Designing a nanobody against Gar1

The target is Gar1 from Candidatus Marsarchaeota, a protein of the H/ACA RNA-protein complex. The site centres on an exposed, largely hydrophobic stretch of loop and strand, bordered by lysines and an arginine.

Target sequence: MKKLGKVLHVSPVTKRLILRCSEQLLPKGYVVDATGFVVGKIDDVFGPVTRPYCAVKLARGIDPEKYVGSQLFVVDVAEKSKNLRKAY

Starting nanobody: QVQLQESGGGSVQAGGSLTLSCAASGYTESIISMGWFRQAPGKENEGVAAIIIGFDLPTYADSVKGRFTISRDNAKDTVYLRMNSLKPEDTAIYYCASIPEDDSGDIGREYWGQGTQVTVSS

Backbone model:
Amino acid sequence: MKKLGKVLHVSPVTKRLILRCSEQLLPKGYVVDATGFVVGKIDDVFGPVTRPYCAVKLARGIDPEKYVGSQLFVVDVAEKSKNLRKAY
Amino acid sequence: QVQLQESGGGSVQAGGSLTLSCAASGYTESIISMGWFRQAPGKENEGVAAIIIGFDLPTYADSVKGRFTISRDNAKDTVYLRMNSLKPEDTAIYYCASIPEDDSGDIGREYWGQGTQVTVSS
């Protein structure tokens, strides 16, 4: 898993976590905490190409303000999606 | 509703091994991640290991890397934590947790098991 960035604030309109991210092109990654447990997904990347911002949509019912100031990580699973078999 | 049942806890001497299991049932959405968390007396809950189920992508806390292995049985809805080279500081209640994803790609509400005790004596 790779560092995504530290949460700067919560968007008042979309309620997404806003952070500066280390990688611009993570369209299908899961956002994880320091342990690797999934907490959300990236759903937008915007701003300057050399230093972009990422918007993270958290799991339902989680208070996004509790993550302000936290370091988050990303696991890119787009390349692995074809290995998914019916497990349930 | 989702139910998680841990098993496999117990007492061992330092250097020993245990394997925990977590059986999931009752889910209506796809479970995308399962993980193990632990809480020692007087300490905060900490993550131990997690796996993104559909992609078999295991992750570990630094304190357990090389000693613990998370895995899953595709034929059974069960996730395992194999714990080797156990130390007294691994003594804790171990909890299984799960995260579902709906068809829209939204990450759903997390579910937790009741916990299983692991005690490692010196």

Numbering runs sequentially along each chain, without an antibody scheme. All structures and binding outcomes here are computed, with no affinity measurement behind them.

Initially, the binder surrounds target F37 with its own F37, A50, A97 and I99, while acidic binder residues pair with target K41, K57 and R60. Mutations are always in the binder, and each mutant is compared with the running best it is made from.

1. Q: What follows from G to L at position 35 (CDR1) with F to E at position 55 (CDR2)? A: The pair is predicted to weaken binding. Binder G35 grazes target F37, and F55 rests against target V77, K80 and S81. The mutant has no reliable pose, so crowding at 35 and loss of the ring at 55 are both possible causes. The starting design stays.

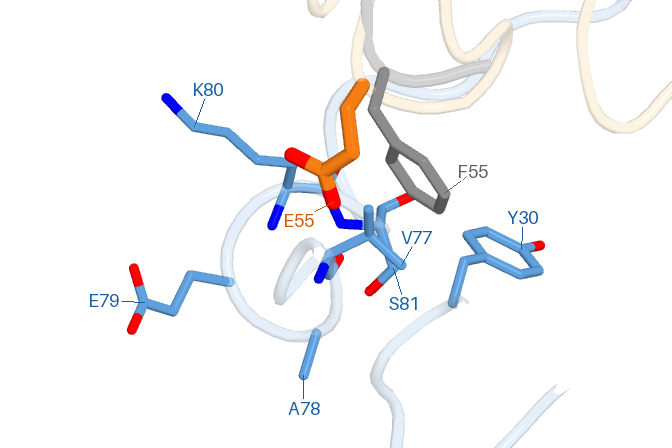
F to E at position 55, overlaid on the earlier pose near target V77, K80 and S81, with the old side chain gray, the new orange and the target blue. Each close-up shows one of several predicted models, with close polar atoms joined by dashes; the text goes by what most predictions agree on, which may be fewer bonds.

2. Q: How about S to G at position 30 (CDR1) with I to V at position 99 (CDR3)? A: This is predicted to strengthen binding, and becomes the running best. Position 30 has no lasting contact either way. The shorter V99 keeps target F37 and adds A59. Binder S33 gains a hydrogen bond to the target V38 backbone, though E101 loses target Y30 and K41. Closer seating is plausible, but neither mutation can be credited alone.

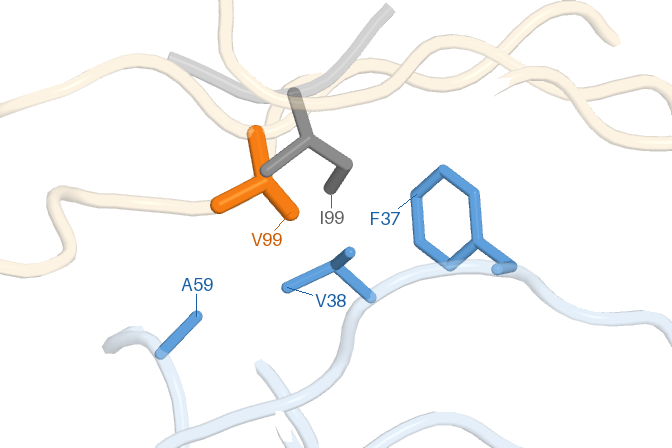
I to V at position 99, with target F37, V38 and A59.

3. Q: What does S to Q at position 33 (CDR1) do? A: Weaker binding is predicted, and serine stays. Glutamine keeps serine's contacts with target F37 and V38 and adds a hydrogen bond to the G36 backbone. However, binder A97 and V99 lose target F37, suggesting that the longer side chain disturbs the surrounding packing.

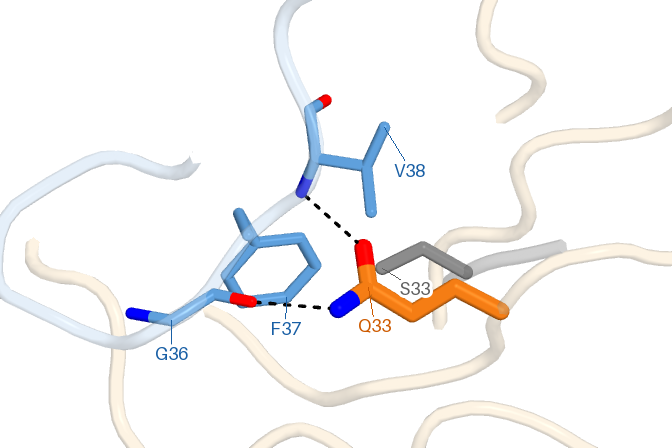
S to Q at position 33, with target G36, F37 and V38.

4. Q: And A to N at position 50 (CDR2) with E to D at position 101 (CDR3)? A: Predicted binding weakens sharply, so both are dropped. Binder A50 fits against target T35, G36 and F37, while E101 has no stable contact. No dependable pose emerges. A larger, polar residue in alanine's snug place is the likelier problem, though this is not isolated.

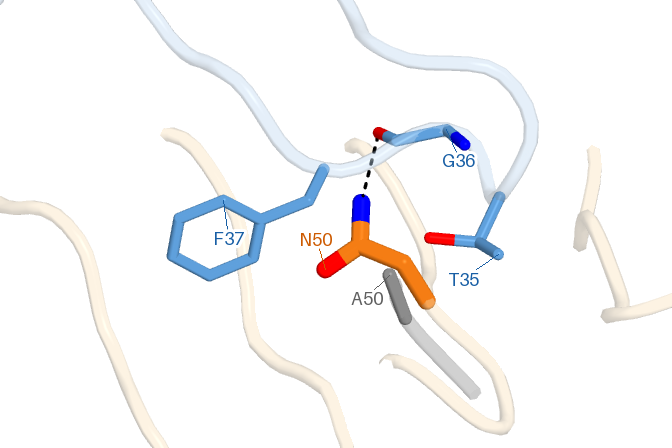
A to N at position 50, with target T35, G36 and F37.

5. Q: What about S to E at position 33 with F to Y at position 55? A: The mutant is predicted to bind far more weakly and is discarded. Binder S33 lies against target F37 and V38, and F55 against V75 and V77. Both mutations add polarity beside hydrophobic groups, but without a trustworthy pose the cause remains open.

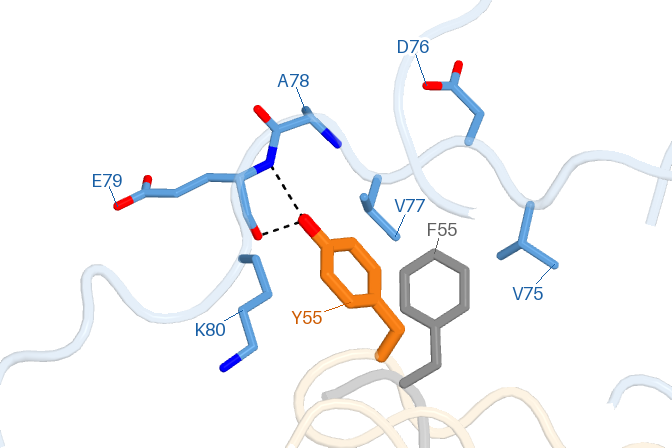
F to Y at position 55, with target V75, V77 and K80.

6. Q: How does G to R at position 35 fare with E to L at position 110 (CDR3)? A: Together they are predicted to weaken binding greatly, leaving the running best unchanged. Binder G35 just brushes target F37, while E110 touches I62 and bonds backbone to backbone with R60. The mutant cannot be placed confidently, and either mutation could be responsible.

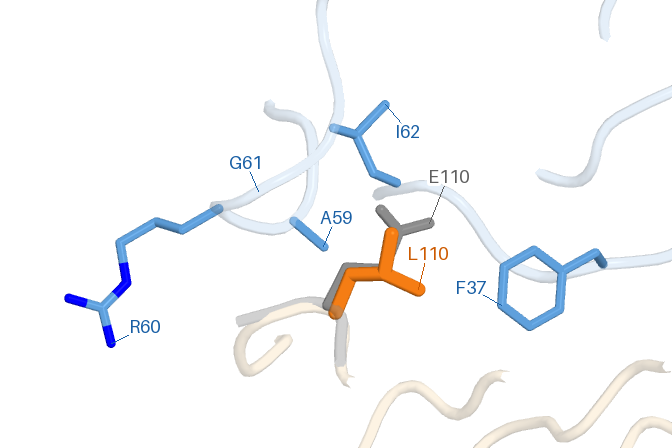
E to L at position 110, with target F37, R60 and I62.

7. Q: What comes of G to Y at position 30? A: Predicted binding is essentially unchanged, and glycine stays. Neither residue holds a contact with the target. Elsewhere, gains and losses seem to cancel: for example, binder E101 recovers its hydrogen bond to target Y30 while S33 loses its bond to V38.

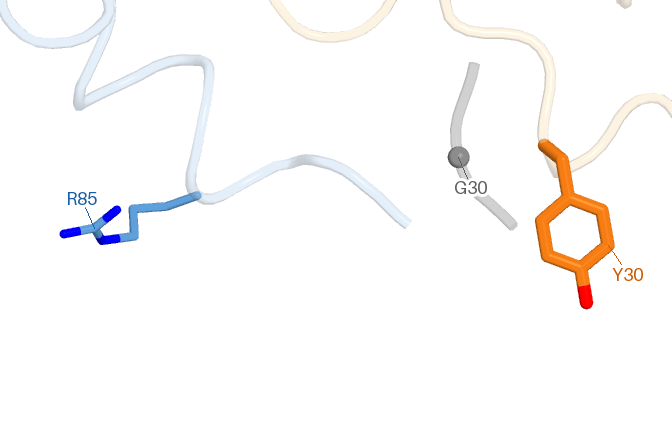
G to Y at position 30, with target R85.

8. Q: What does E to L at position 110 do alone? A: It is predicted to strengthen binding and joins the running best. Leucine keeps the backbone bond to target R60 and the contact with I62, and also reaches F37. A hydrophobic side chain probably suits this spot better than a charge. This points to arginine at 35 as the trouble in mutant 6.

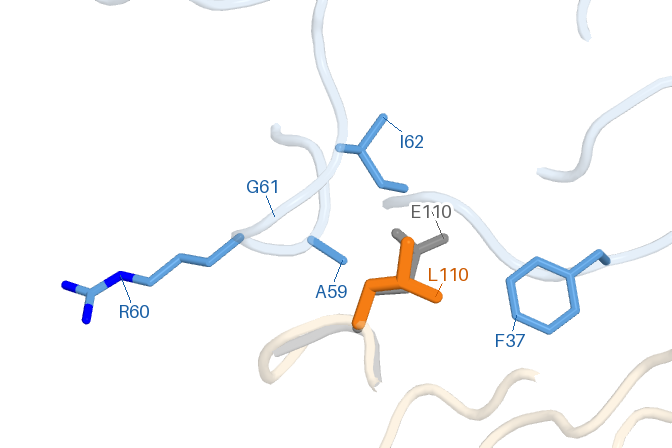
E to L at position 110, with target F37, R60 and I62.

9. Q: What happens with G to A at position 30 and I to V at position 52 (CDR2)? A: Stronger binding is predicted, and both are carried forward. Binder A30 only skims target R85. V52 keeps target V38 and trades V75 for Y30, which binder E101 also regains. The smaller side chain may let the binder settle toward that tyrosine, but the two mutations' shares are unknown.

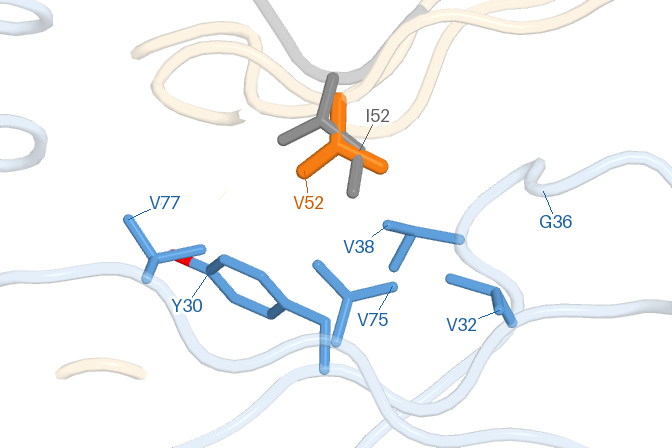
I to V at position 52, with target Y30, V38 and V75.

10. Q: How about I to V at position 32 (CDR1) with I to T at position 107 (CDR3)? A: These are predicted to weaken binding, so both isoleucines stay. Binder V32 still touches target Y30. T107 keeps target G40 and A59 but loses K41. Reduced hydrophobic coverage at either position could explain the result.

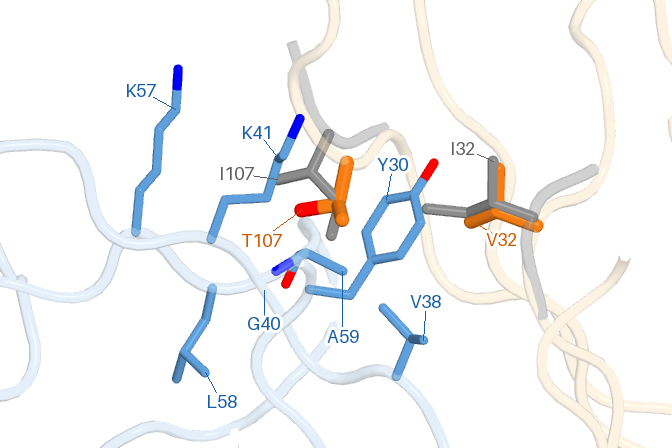
I to V at position 32 and I to T at position 107, with target Y30, G40, K41 and A59.

11. Q: What follows from A to G at position 30 with G to L at position 108 (CDR3)? A: Predicted binding weakens, and neither is kept. Position 30 still grazes target R85. Binder L108 keeps glycine's backbone bond to target R60 and adds G40, K41 and A59. Yet binder I107 loses G40 and V99 loses A59, so leucine may simply displace its neighbours.

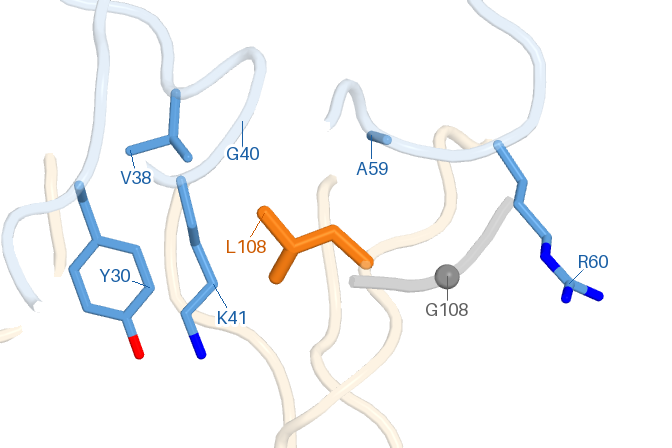
G to L at position 108, with target G40, K41, A59 and R60.

12. Q: And G to L at position 108 by itself? A: This too is predicted to weaken binding, so glycine remains. Here leucine keeps the backbone bond to target R60 but adds no packing of its own, and binder V99 again loses target A59. Both mutants suggest that the loop sits better with glycine's small size or flexibility.

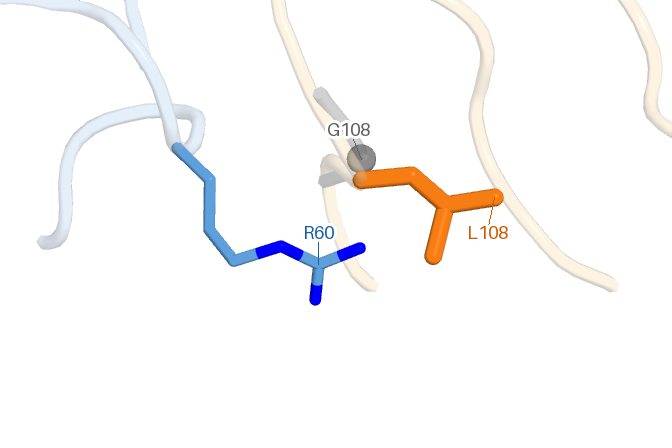
G to L at position 108, with target R60.

13. Q: What about S to N at position 98 with I to Y at position 107, both in CDR3? A: A large loss of binding is predicted, and the mutant is set aside. Binder S98 lightly touches target F37, while I107 nestles against G40, K41 and A59. No convincing pose remains. Tyrosine may be too bulky there, although asparagine could also contribute.

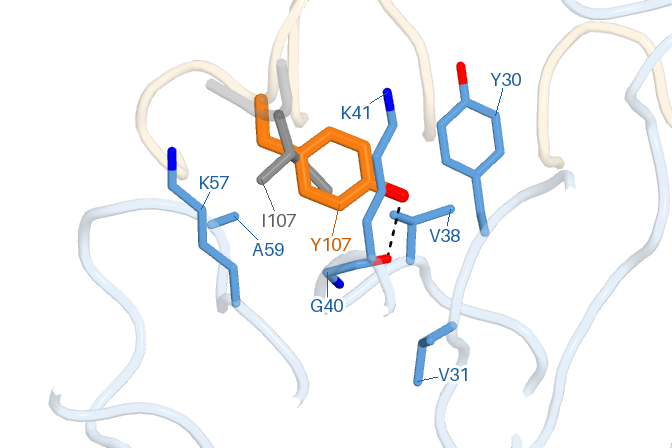
I to Y at position 107, with target G40, K41 and A59.

14. Q: How does S to R at position 33 fare with S to T at position 98? A: The pair is predicted to weaken binding severely and is dropped. T98 grazes target F37 just as serine does. Binder R33 hydrogen-bonds to the target G36 backbone instead of V38, while V52 loses target Y30 and V38. As with glutamine, a long side chain at 33 seems disruptive, though threonine is not cleared.

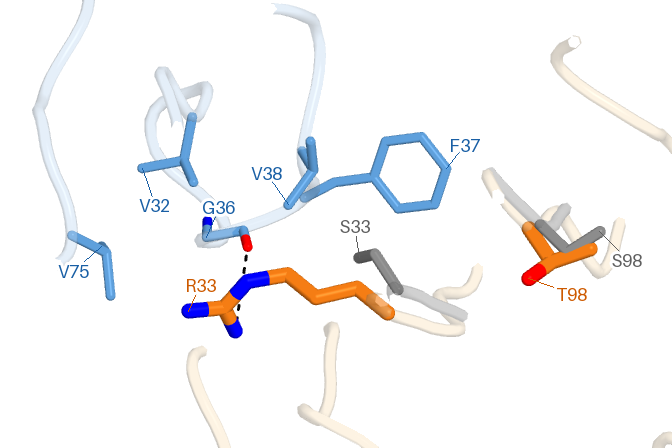
S to R at position 33 and S to T at position 98, with target G36, F37 and V38.

15. Q: What comes of I to Q at position 32 with V to I at position 52? A: Binding is predicted to weaken, and the running best stands. Binder Q32 still meets target Y30, and I52 adds V75 to Y30 and V38. These and other added contacts do not explain the decline, though polar glutamine may suit the tyrosine ring less well.

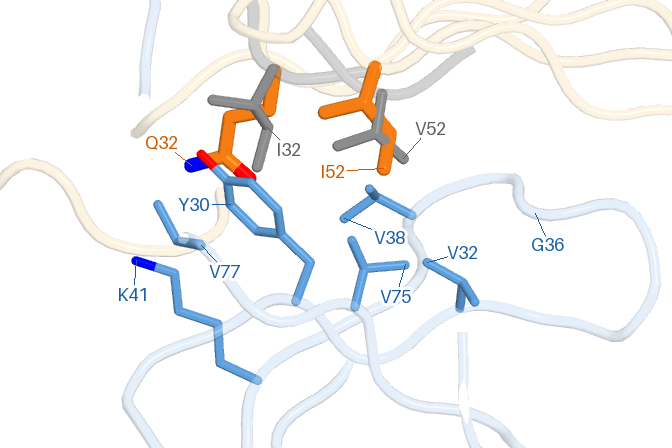
I to Q at position 32 and V to I at position 52, with target Y30, V38 and V75.

16. Q: What does S to E at position 33 do alone? A: It is predicted to weaken binding drastically, so serine stays. Serine's fit against target F37 and the V38 backbone gives way to no credible pose. Glutamate probably brings both excess length and a poorly accommodated charge, which could also account for mutant 5.

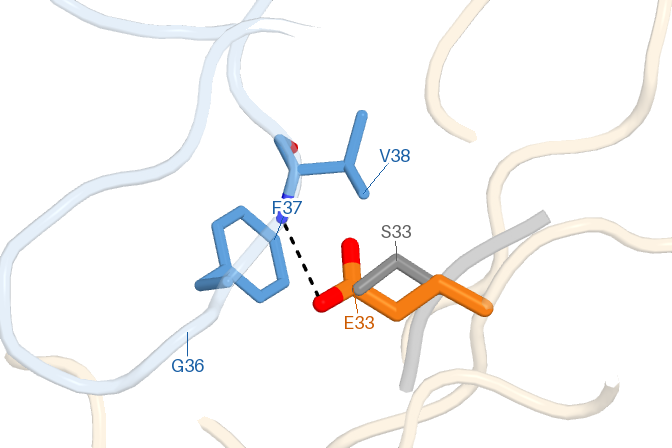
S to E at position 33, with target G36, F37 and V38.

The overall best is mutant 9, which differs from the start by S to A at position 30, I to V at positions 52 and 99, and E to L at position 110. It is predicted to bind far more strongly than the start, with moderate confidence in the modelled interface.

Final nanobody: QVQLQESGGGSVQAGGSLTLSCAASGYTEAIISMGWFRQAPGKENEGVAAIVIGFDLPTYADSVKGRFTISRDNAKDTVYLRMNSLKPEDTAIYYCASVPEDDSGDIGRLYWGQGTQVTVSS

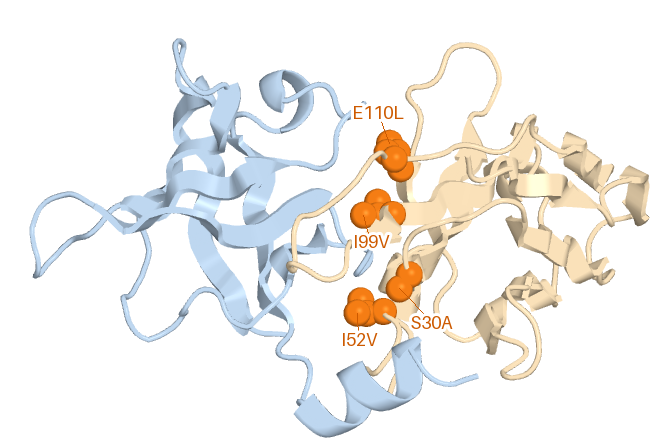
The final complex, with the target pale blue, the binder pale orange and side chains that differ from the start as orange spheres.

The predictions favor a close, hydrophobic surround for target F37, supplied by binder F37, A50, A97, V99 and L110. They favor aliphatic side chains at binder positions 32 and 52 against target Y30, isoleucine at 107 over target G40, K41 and A59, and a small serine at 33 that bonds to the target V38 backbone. At the rim, binder E101 pairs with target Y30 and K41, while the backbones of G108 and L110 hold target R60. Binder position 30 appears tolerant.

The predictions disfavor long or charged side chains at binder position 33, leucine at 108 and, less certainly, enlargement at 35, 50 or 107. An added contact does not appear to pay when it costs the neighbouring residues their fit.